Interviewer: The target is the TetR family transcriptional regulator C-terminal domain-containing protein from Streptomyces erythrochromogenes: MLDHTVELLQAGVARGELRPGTDCEAAGREILAVMDGLQIQWVLAPASVDMPARLRGFLDRLLRDLSPA

The starting antibody Fv, numbered sequentially along each chain, is: VH: EVKLVESGGGLVKPGGSLKLSCAASGFKAVYELESWIRQTPEKRLEWVATILTFFSFTYYPDSVKGRFTISKDNARNTLYLQMSSLRSGDTALYYCTRKSSHQYERDVWGQGTTVTVSS VL: DVLMTQTPLSLPVSLGDQASISCRSSQSVLDYDGYDYLEWYLQKPGQSPKLLIYKASNRASGVPDRFSGSGSGTDFTLKISRVEAEDLGVYYCFQDLHTPFTFGSGTKLEIK

Predicted complex (target, then binder):
Amino acid sequence: MLDHTVELLQAGVARGELRPGTDCEAAGREILAVMDGLQIQWVLAPASVDMPARLRGFLDRLLRDLSPA
Amino acid sequence: EVKLVESGGGLVKPGGSLKLSCAASGFKAVYELESWIRQTPEKRLEWVATILTFFSFTYYPDSVKGRFTISKDNARNTLYLQMSSLRSGDTALYYCTRKSSHQYERDVWGQGTTVTVSS
Amino acid sequence: DVLMTQTPLSLPVSLGDQASISCRSSQSVLDYDGYDYLEWYLQKPGQSPKLLIYKASNRASGVPDRFSGSGSGTDFTLKISRVEAEDLGVYYCFQDLHTPFTFGSGTKLEIK
Repeated sequence: MLDHTVELLQAGVARGELRPGTDCEAAGREILAVMDGLQIQWVLAPASVDMPARLRGFLDRLLRDLSPA
Repeated sequence: EVKLVESGGGLVKPGGSLKLSCAASGFKAVYELESWIRQTPEKRLEWVATILTFFSFTYYPDSVKGRFTISKDNARNTLYLQMSSLRSGDTALYYCTRKSSHQYERDVWGQGTTVTVSS
Repeated sequence: DVLMTQTPLSLPVSLGDQASISCRSSQSVLDYDGYDYLEWYLQKPGQSPKLLIYKASNRASGVPDRFSGSGSGTDFTLKISRVEAEDLGVYYCFQDLHTPFTFGSGTKLEIK
């Protein structure tokens, strides 16, 4: 799972779609940490978290931040 | 150039099943998500299913949850929608879409495949 | 579910007119990051929907500057400063902040 996420990010950097010098392992770990953290909250109280919306918003912000200038 | 082509639509009876495919070619962008969106005969657009690019995480509106399954075959670069327990309200033109994280301009839609649910 | 209410449902115009289309959401689509997760699409006859405006006010690549989006929170407007024949079709607003993601019912822009 982490390996697949990192491979996607590395491919994006290699194609110039993501900023050169992106720490793909760190970004990949953060992506998975947010997923895992929200999933635990959802399991404990499903109505408390709109998990798909939060994950979608997080990815949008992260990938926008990693876009080249 | 990125191109999405849907297939697998057709006429089915209520309670029936279909599997839609969306083949992608010319792919060059990082995408946040891949989705199915349908357009009813009344021309309303409805979101149907999403898979998040980085998680294989899937989610659906209640109207199709439990009946529809989105999936992806990375080797074939093909998005699927497995539909079961079809109802007349599922009659629509089904589009697949991809949304790019390179920020806002690489929204790609296919031409759609028609599903008709009729007695 | 977030209800997206578009007005008018039909907007007859003469070519060269200004057109204005409203979209109101039943909940705010403004997230804590300061962005409105609101998009505008145009579907021309026989075509797939095409993105015009994202994050409420930003034109997508290749969209003419006669199109502009404005608003925040729950009230949004799409304006076309001088309608051309290629602008005719159905306009939809769309929110993708709150699951389920929802479209407005559409506004048909047509010749008077």

Designer: All the structures and binding outcomes here are computed predictions, not measurements.

Interviewer: With the starting design as the reference, what do heavy leucine 52 to isoleucine and heavy histidine 102 to leucine do to target engagement?

Designer: Probably little, so the reference stays. Heavy Ile52 rests against target Leu55, as leucine does. Heavy Leu102 keeps histidine's contact with target Glu17 and adds target Leu18 and Leu63, but the extra hydrophobic contact brings no evident benefit.

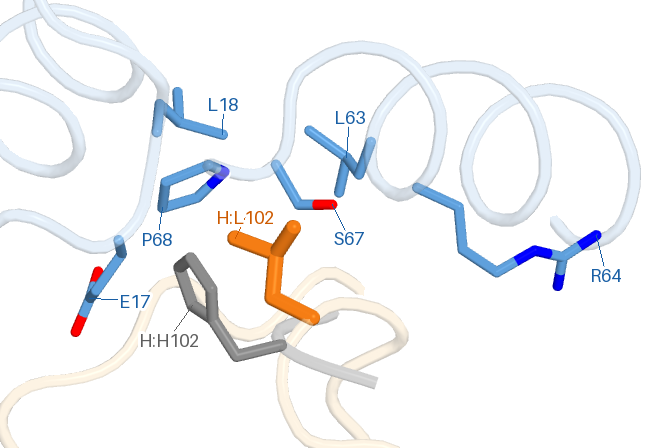
Heavy histidine 102 to leucine near target Glu17, Leu18 and Leu63, with the old side chain gray, the new one orange and target residues blue. In every panel, a dashed line is a polar contact in that particular model; the discussion ignores those that don't recur across predictions.

Interviewer: After light aspartate 31 to tyrosine and light leucine 97 to glycine, does binding go down?

Designer: Yes, predicted binding drops. Light Asp31 forms salt bridges with target Arg54 and Arg61, whereas tyrosine leans on target Arg54 and hydrogen-bonds to the backbone of target Ala53. Light position 97 only grazes the target either way. Lost charge pairing is a plausible cause, though glycine may also loosen the loop.

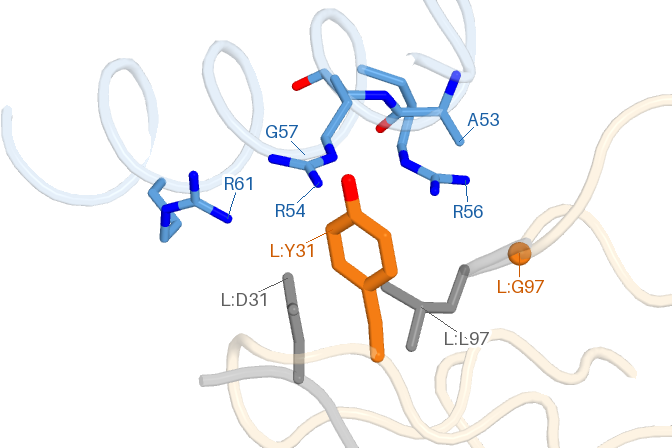
Light aspartate 31 to tyrosine and leucine 97 to glycine, with target Ala53, Arg54 and Arg61.

Interviewer: Is heavy phenylalanine 57 to tryptophan an upgrade or a downgrade?

Designer: A large predicted downgrade. Heavy Phe57, in CDR-H2, nestles against target Met51, Pro52 and Leu55. The mutant cannot be placed reliably on the target, so I can only infer that the larger ring fits this hydrophobic patch poorly.

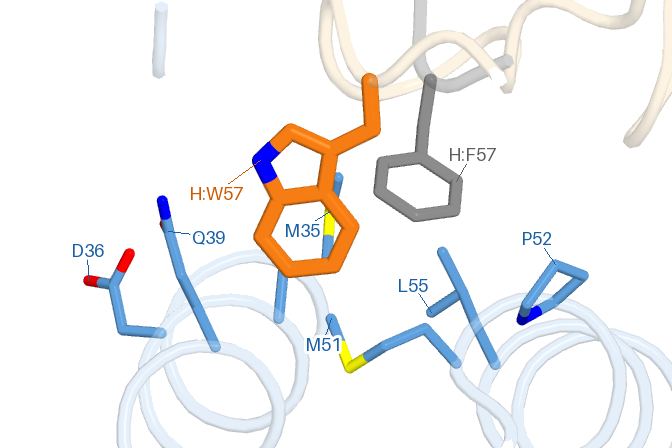
Heavy phenylalanine 57 to tryptophan, with target Met51, Pro52 and Leu55.

Interviewer: Do heavy tyrosine 59 to asparagine and heavy histidine 102 to valine enhance affinity over the reference?

Designer: No, expected affinity is greatly diminished. In the reference, heavy Tyr59 lies against target Pro52, and heavy His102 against target Glu17. The mutant has no dependable binding arrangement. Losing an aromatic ring beside proline may matter, but either mutation could be responsible.

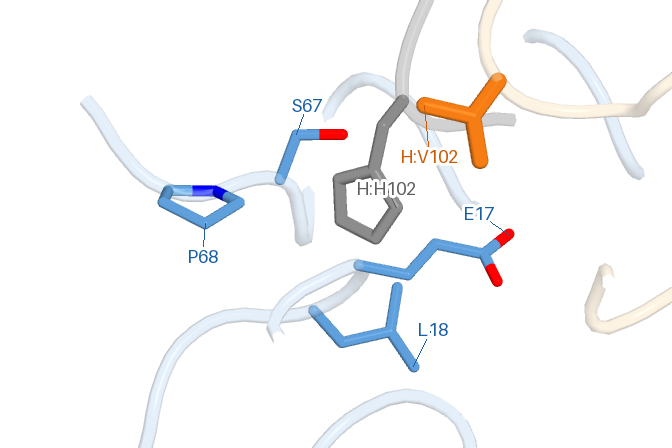
Heavy histidine 102 to valine, with target Glu17 and Leu18.

Interviewer: Predict the consequence of heavy glutamate 32 to aspartate.

Designer: Probably no change in engagement, and it is not kept. Heavy Glu32 sits near target Asp60, another negative charge. The shorter aspartate avoids that encounter and touches target Leu59 and Leu63, though leucines offer a carboxylate little in return.

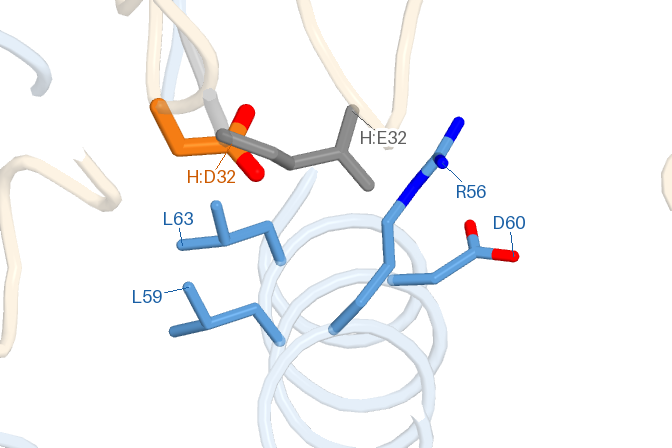
Heavy glutamate 32 to aspartate, with target Leu59, Asp60 and Leu63.

Interviewer: Does binding fall with heavy serine 101 to isoleucine?

Designer: No, it is predicted to rise, and this mutant becomes the reference. In CDR-H3, serine touches target Leu63, while isoleucine lies against target Leu59 and Asp60. A larger nonpolar side chain seems to suit this leucine-rich helix face. Heavy Tyr31 also gains target Leu8 and Leu63, and heavy Glu32 is no longer close to target Asp60.

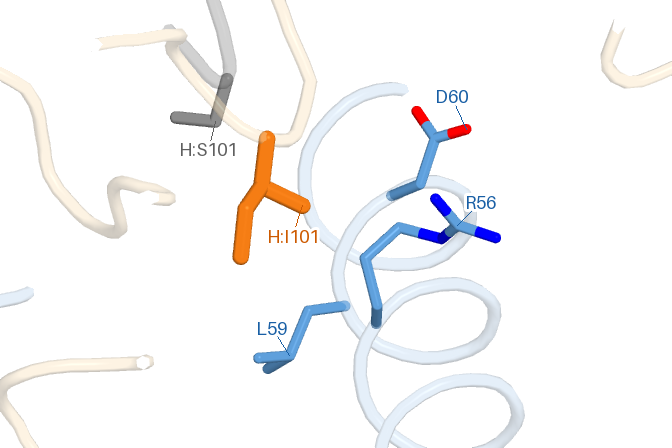
Heavy serine 101 to isoleucine, with target Leu59 and Asp60 and the old binder overlaid on the new pose.

Interviewer: Light aspartate 31 to glutamate with light aspartate 96 to glutamate: upgrade or downgrade?

Designer: A downgrade in modelled binding. Light Glu31 preserves the salt bridges to target Arg54 and Arg61. Light Glu96 merely touches target Arg56, without aspartate's salt bridge and backbone hydrogen bond, and heavy Ile101 loses target Leu59. The charges are unchanged, which suggests a problem of geometry.

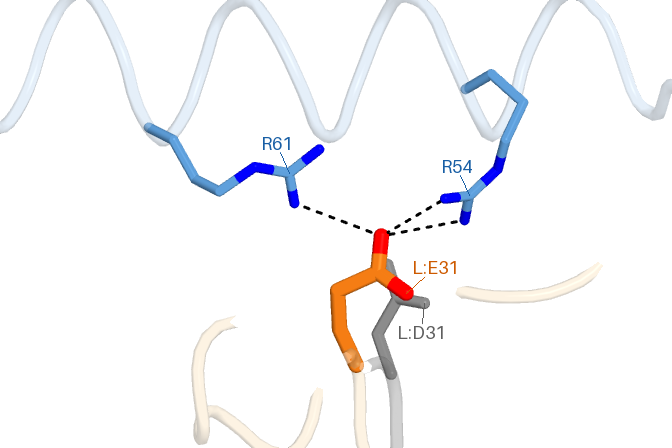
Light aspartate 31 to glutamate, with target Arg54 and Arg61.

Interviewer: Is affinity enhanced by heavy tyrosine 59 to arginine and light leucine 97 to glutamine?

Designer: No, predicted affinity falls sharply, and no trustworthy complex emerges. The mutations remove the ring beside target Pro52 and a leucine that skims target Asp50, Ala53 and Arg54. Both mutants lacking heavy Tyr59 fare badly, hinting that it matters, although neither isolates it.

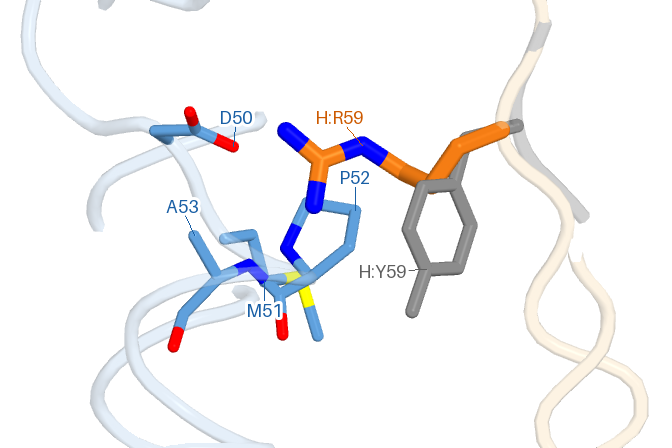
Heavy tyrosine 59 to arginine, overlaid on the earlier design's pose, with target Asp50 and Pro52.

Interviewer: What do you expect from heavy tyrosine 31 to valine and heavy leucine 33 to proline?

Designer: Probably weaker engagement. Heavy Tyr31 spans target Leu8, Ile31, Leu59 and Leu63, while valine reaches only target Leu18 and Leu63. Heavy Pro33 gives up leucine's contact with target Arg56 and just brushes target Leu59. Reduced hydrophobic coverage and a constrained CDR-H1 backbone could both contribute.

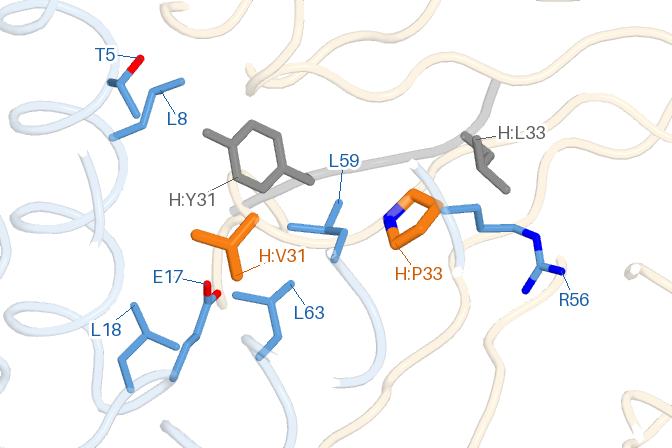
Heavy tyrosine 31 to valine and leucine 33 to proline, with target Leu8, Leu18, Arg56 and Leu63.

Interviewer: After light aspartate 31 to asparagine and light tyrosine 32 to aspartate, does binding decline?

Designer: Yes, computed binding declines. Light Asn31 makes no lasting contact. Light Asp32 takes over the salt bridge to target Arg54, but light positions 31, 32 and 33 all let go of target Arg61. Moving the acid along CDR-L1 apparently serves one arginine at the other's expense.

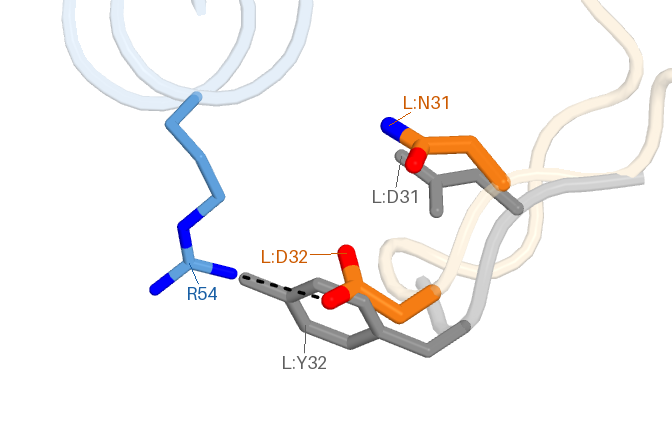
Light aspartate 31 to asparagine and tyrosine 32 to aspartate, with target Arg54 and the old binder overlaid on the new pose.

Interviewer: Is heavy leucine 52 to valine with light threonine 99 to tyrosine an upgrade or a downgrade?

Designer: A steep predicted downgrade. In the reference, heavy Leu52 meets target Leu55, and light Thr99 hydrogen-bonds to target Asp50 through both backbone and side chain. Valine may be too short or tyrosine too bulky, but the mutant's placement is too uncertain to tell.

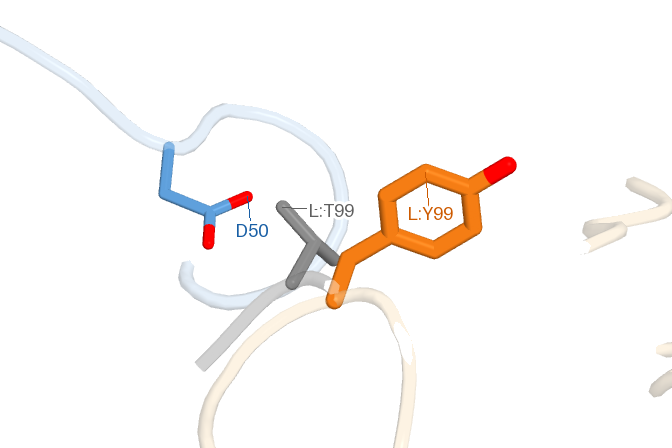
Light threonine 99 to tyrosine, with target Asp50.

Interviewer: Do heavy leucine 33 to phenylalanine and heavy phenylalanine 54 to tryptophan enhance affinity?

Designer: No, modelled affinity is diminished. Heavy position 33 still touches target Arg56. Heavy Phe54 covers target Met1, His4, Thr5 and Leu8 in this reference, and tryptophan retains only the last of these. Heavy Phe55 also loses target Leu55, so the added bulk may disturb how the loops sit.

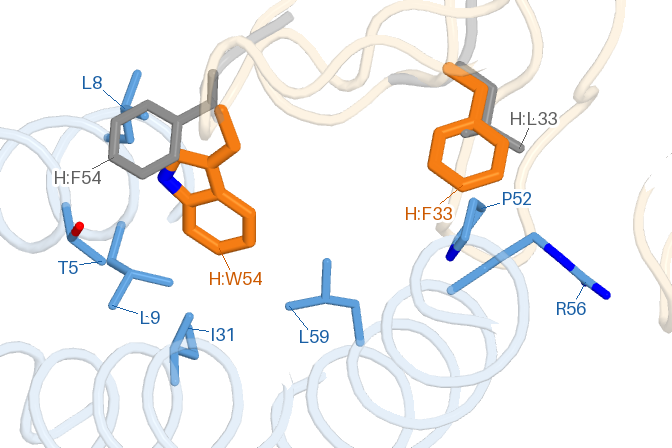
Heavy leucine 33 to phenylalanine and phenylalanine 54 to tryptophan, with target Thr5, Leu8 and Arg56.

Interviewer: Predict the effect of heavy valine 30 to isoleucine and heavy phenylalanine 55 to valine.

Designer: Probably unchanged engagement, so the reference stands. Heavy Val30 contacts target Leu8, Glu17, Leu18 and Leu63, while isoleucine scarcely reaches target Gly12 and Glu17. Heavy Val55 keeps target Met35 but loses target Ile31 and Leu55. The contacts don't explain why these losses are tolerated.

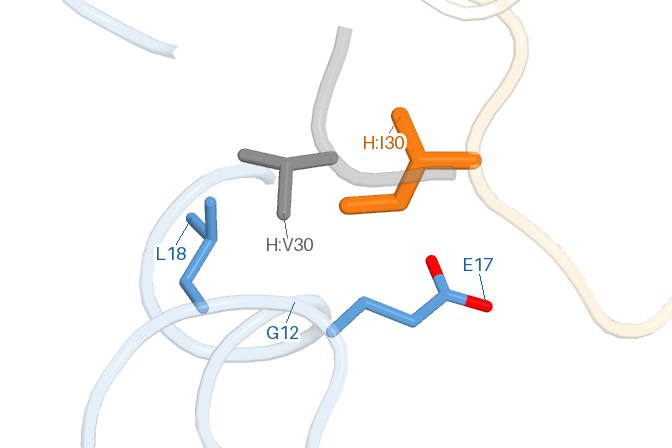
Heavy valine 30 to isoleucine, with target Gly12, Glu17 and Leu18 and the old binder overlaid on the new pose.

Interviewer: Does binding go down with light aspartate 96 to glutamate alone?

Designer: Yes, predicted binding goes down a long way. Light Glu96 keeps a salt bridge to target Arg56 and lies against it, but the backbone hydrogen bond disappears. That modest change doesn't account well for so large a drop.

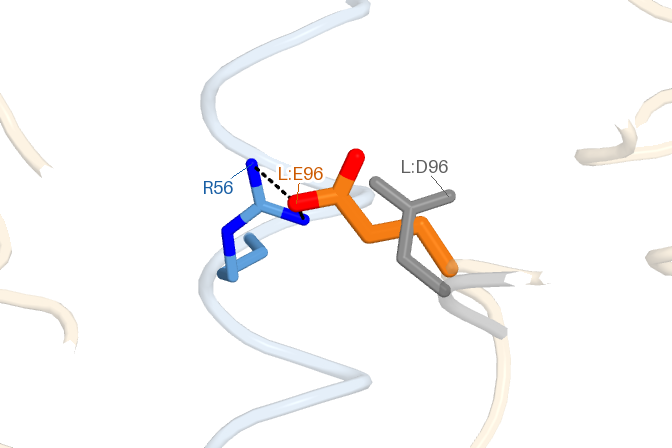
Light aspartate 96 to glutamate, with target Arg56.

Interviewer: And heavy lysine 28 to serine together with light aspartate 96 to glutamate: upgrade or downgrade?

Designer: A predicted upgrade, and both mutations enter the reference. Heavy Lys28 lies against target Arg15, positive beside positive, whereas serine hydrogen-bonds to target Glu17. Light Glu96 now holds the backbone hydrogen bond to target Arg56, without a salt bridge. Only the serine separates this mutant from the previous one, so it earns the credit in this background, perhaps by replacing repulsion with a polar partnership.

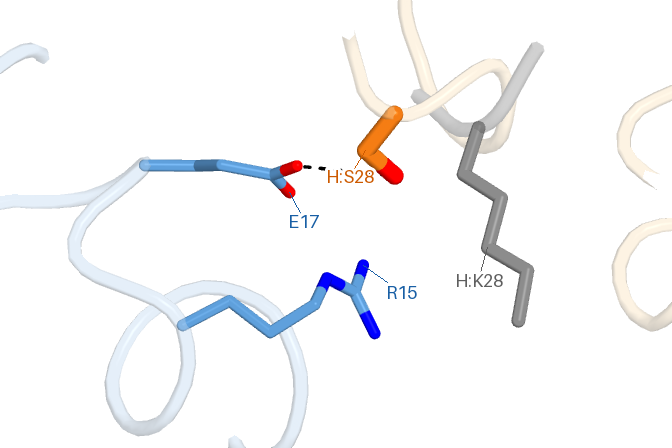
Heavy lysine 28 to serine, with target Arg15 and Glu17.

Interviewer: Do light aspartate 31 to tryptophan and light tyrosine 32 to glutamate enhance affinity over that reference?

Designer: No, expected affinity is much lower. Light Trp31 rests on target Ala53 and Arg54, and light Glu32 forms a salt bridge with that arginine. Neither keeps its predecessor's hold on target Arg61, again suggesting that moving the acid to light position 32 is a poor exchange.

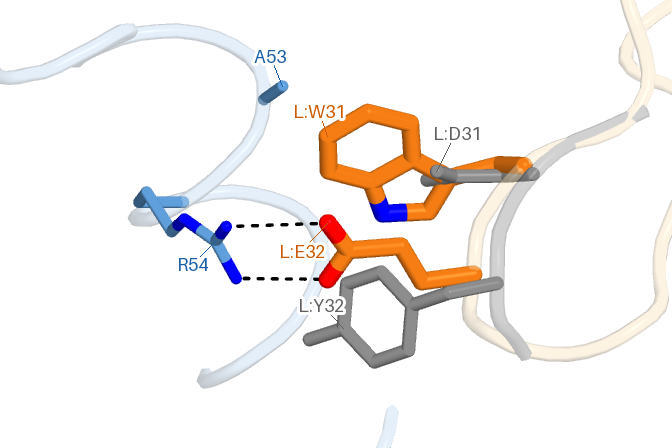
Light aspartate 31 to tryptophan and tyrosine 32 to glutamate, with target Ala53 and Arg54 and the old binder overlaid on the new pose.

Interviewer: What follows from heavy phenylalanine 54 to leucine and light phenylalanine 101 to histidine?

Designer: Probably stronger engagement, making this the reference. Heavy Leu54 retains target Leu8, Leu9, Ile31 and Leu59, giving up target Leu63. Light Phe101 contacts target Ala53 and Arg56, while histidine only grazes the latter. Meanwhile, heavy Phe55 gains target Val34 and light Leu97 gains a backbone hydrogen bond to target Arg56, though light Asp31 loses its bridge to target Arg61. Smaller side chains may let neighbours settle, but neither mutation can be credited alone.

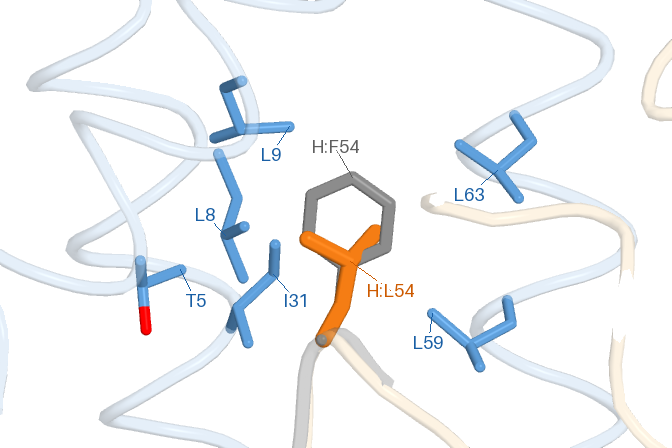
Heavy phenylalanine 54 to leucine, with target Leu8, Leu9, Ile31 and Leu59.

Interviewer: After heavy alanine 29 to serine and light histidine 101 to glutamate, does binding drop?

Designer: No, predicted binding stays about level, and neither is kept. Heavy Ser29 hydrogen-bonds to target Glu17, where alanine has no stable contact, and light Glu101 turns a glancing touch on target Arg56 into a salt bridge. The cost of stripping water from polar groups may offset these gains, as may heavy Phe55 losing target Val34.

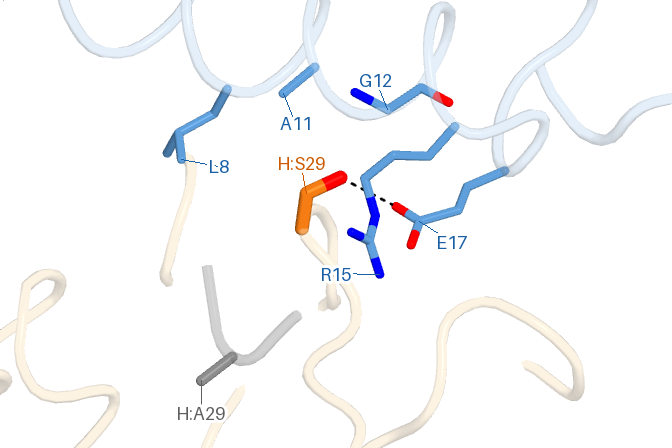
Heavy alanine 29 to serine, with target Arg15 and Glu17 and the old binder overlaid on the new pose.

Interviewer: Which design comes out best overall?

Designer: The current reference, predicted to bind far better than the start. Its heavy chain carries lysine 28 to serine, phenylalanine 54 to leucine and serine 101 to isoleucine. Its light chain carries aspartate 96 to glutamate and phenylalanine 101 to histidine. The sequence is: VH: EVKLVESGGGLVKPGGSLKLSCAASGFSAVYELESWIRQTPEKRLEWVATILTLFSFTYYPDSVKGRFTISKDNARNTLYLQMSSLRSGDTALYYCTRKSIHQYERDVWGQGTTVTVSS VL: DVLMTQTPLSLPVSLGDQASISCRSSQSVLDYDGYDYLEWYLQKPGQSPKLLIYKASNRASGVPDRFSGSGSGTDFTLKISRVEAEDLGVYYCFQELHTPHTFGSGTKLEIK

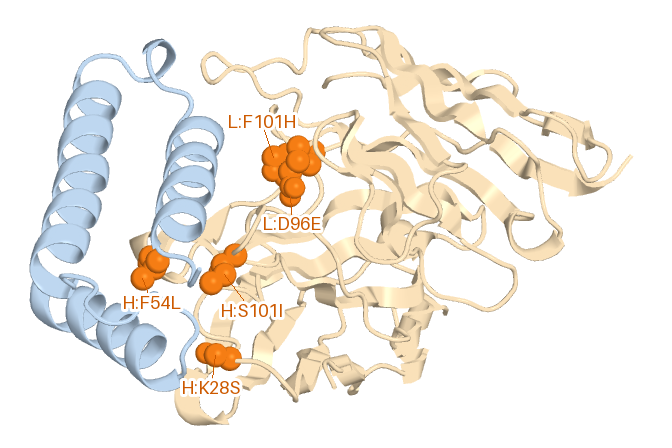
The whole final complex, with the target pale blue, the binder pale orange and side chains that differ from the start as orange spheres.

Interviewer: What does this target want from a binder?

Designer: The predictions favor hydrophobic coverage of its helices, with polar partners alongside. Heavy Leu52, Leu54, Phe55 and Phe57 cover the surface around target Leu8, Ile31, Leu55 and Leu59, flanked by heavy Tyr31 and Tyr59. The clearest individual gains come from nonpolar isoleucine at heavy 101 and, alongside light Glu96, small, neutral serine at heavy 28.

On the light chain, they favor keeping Asp31, Tyr32 and Asp33 facing target Arg54 and Arg61. Light Lys55 pairs with target Asp60, and light positions 96 and 97 make backbone hydrogen bonds to target Arg56.

They argue against tryptophan at heavy 57 and, less certainly because the mutations come in pairs, against enlarging heavy 54, replacing heavy Tyr59 or removing the acid at light 31. Even a conservative swap at light 96 needs judging in context, and an extra hydrogen bond or salt bridge does not guarantee stronger predicted binding.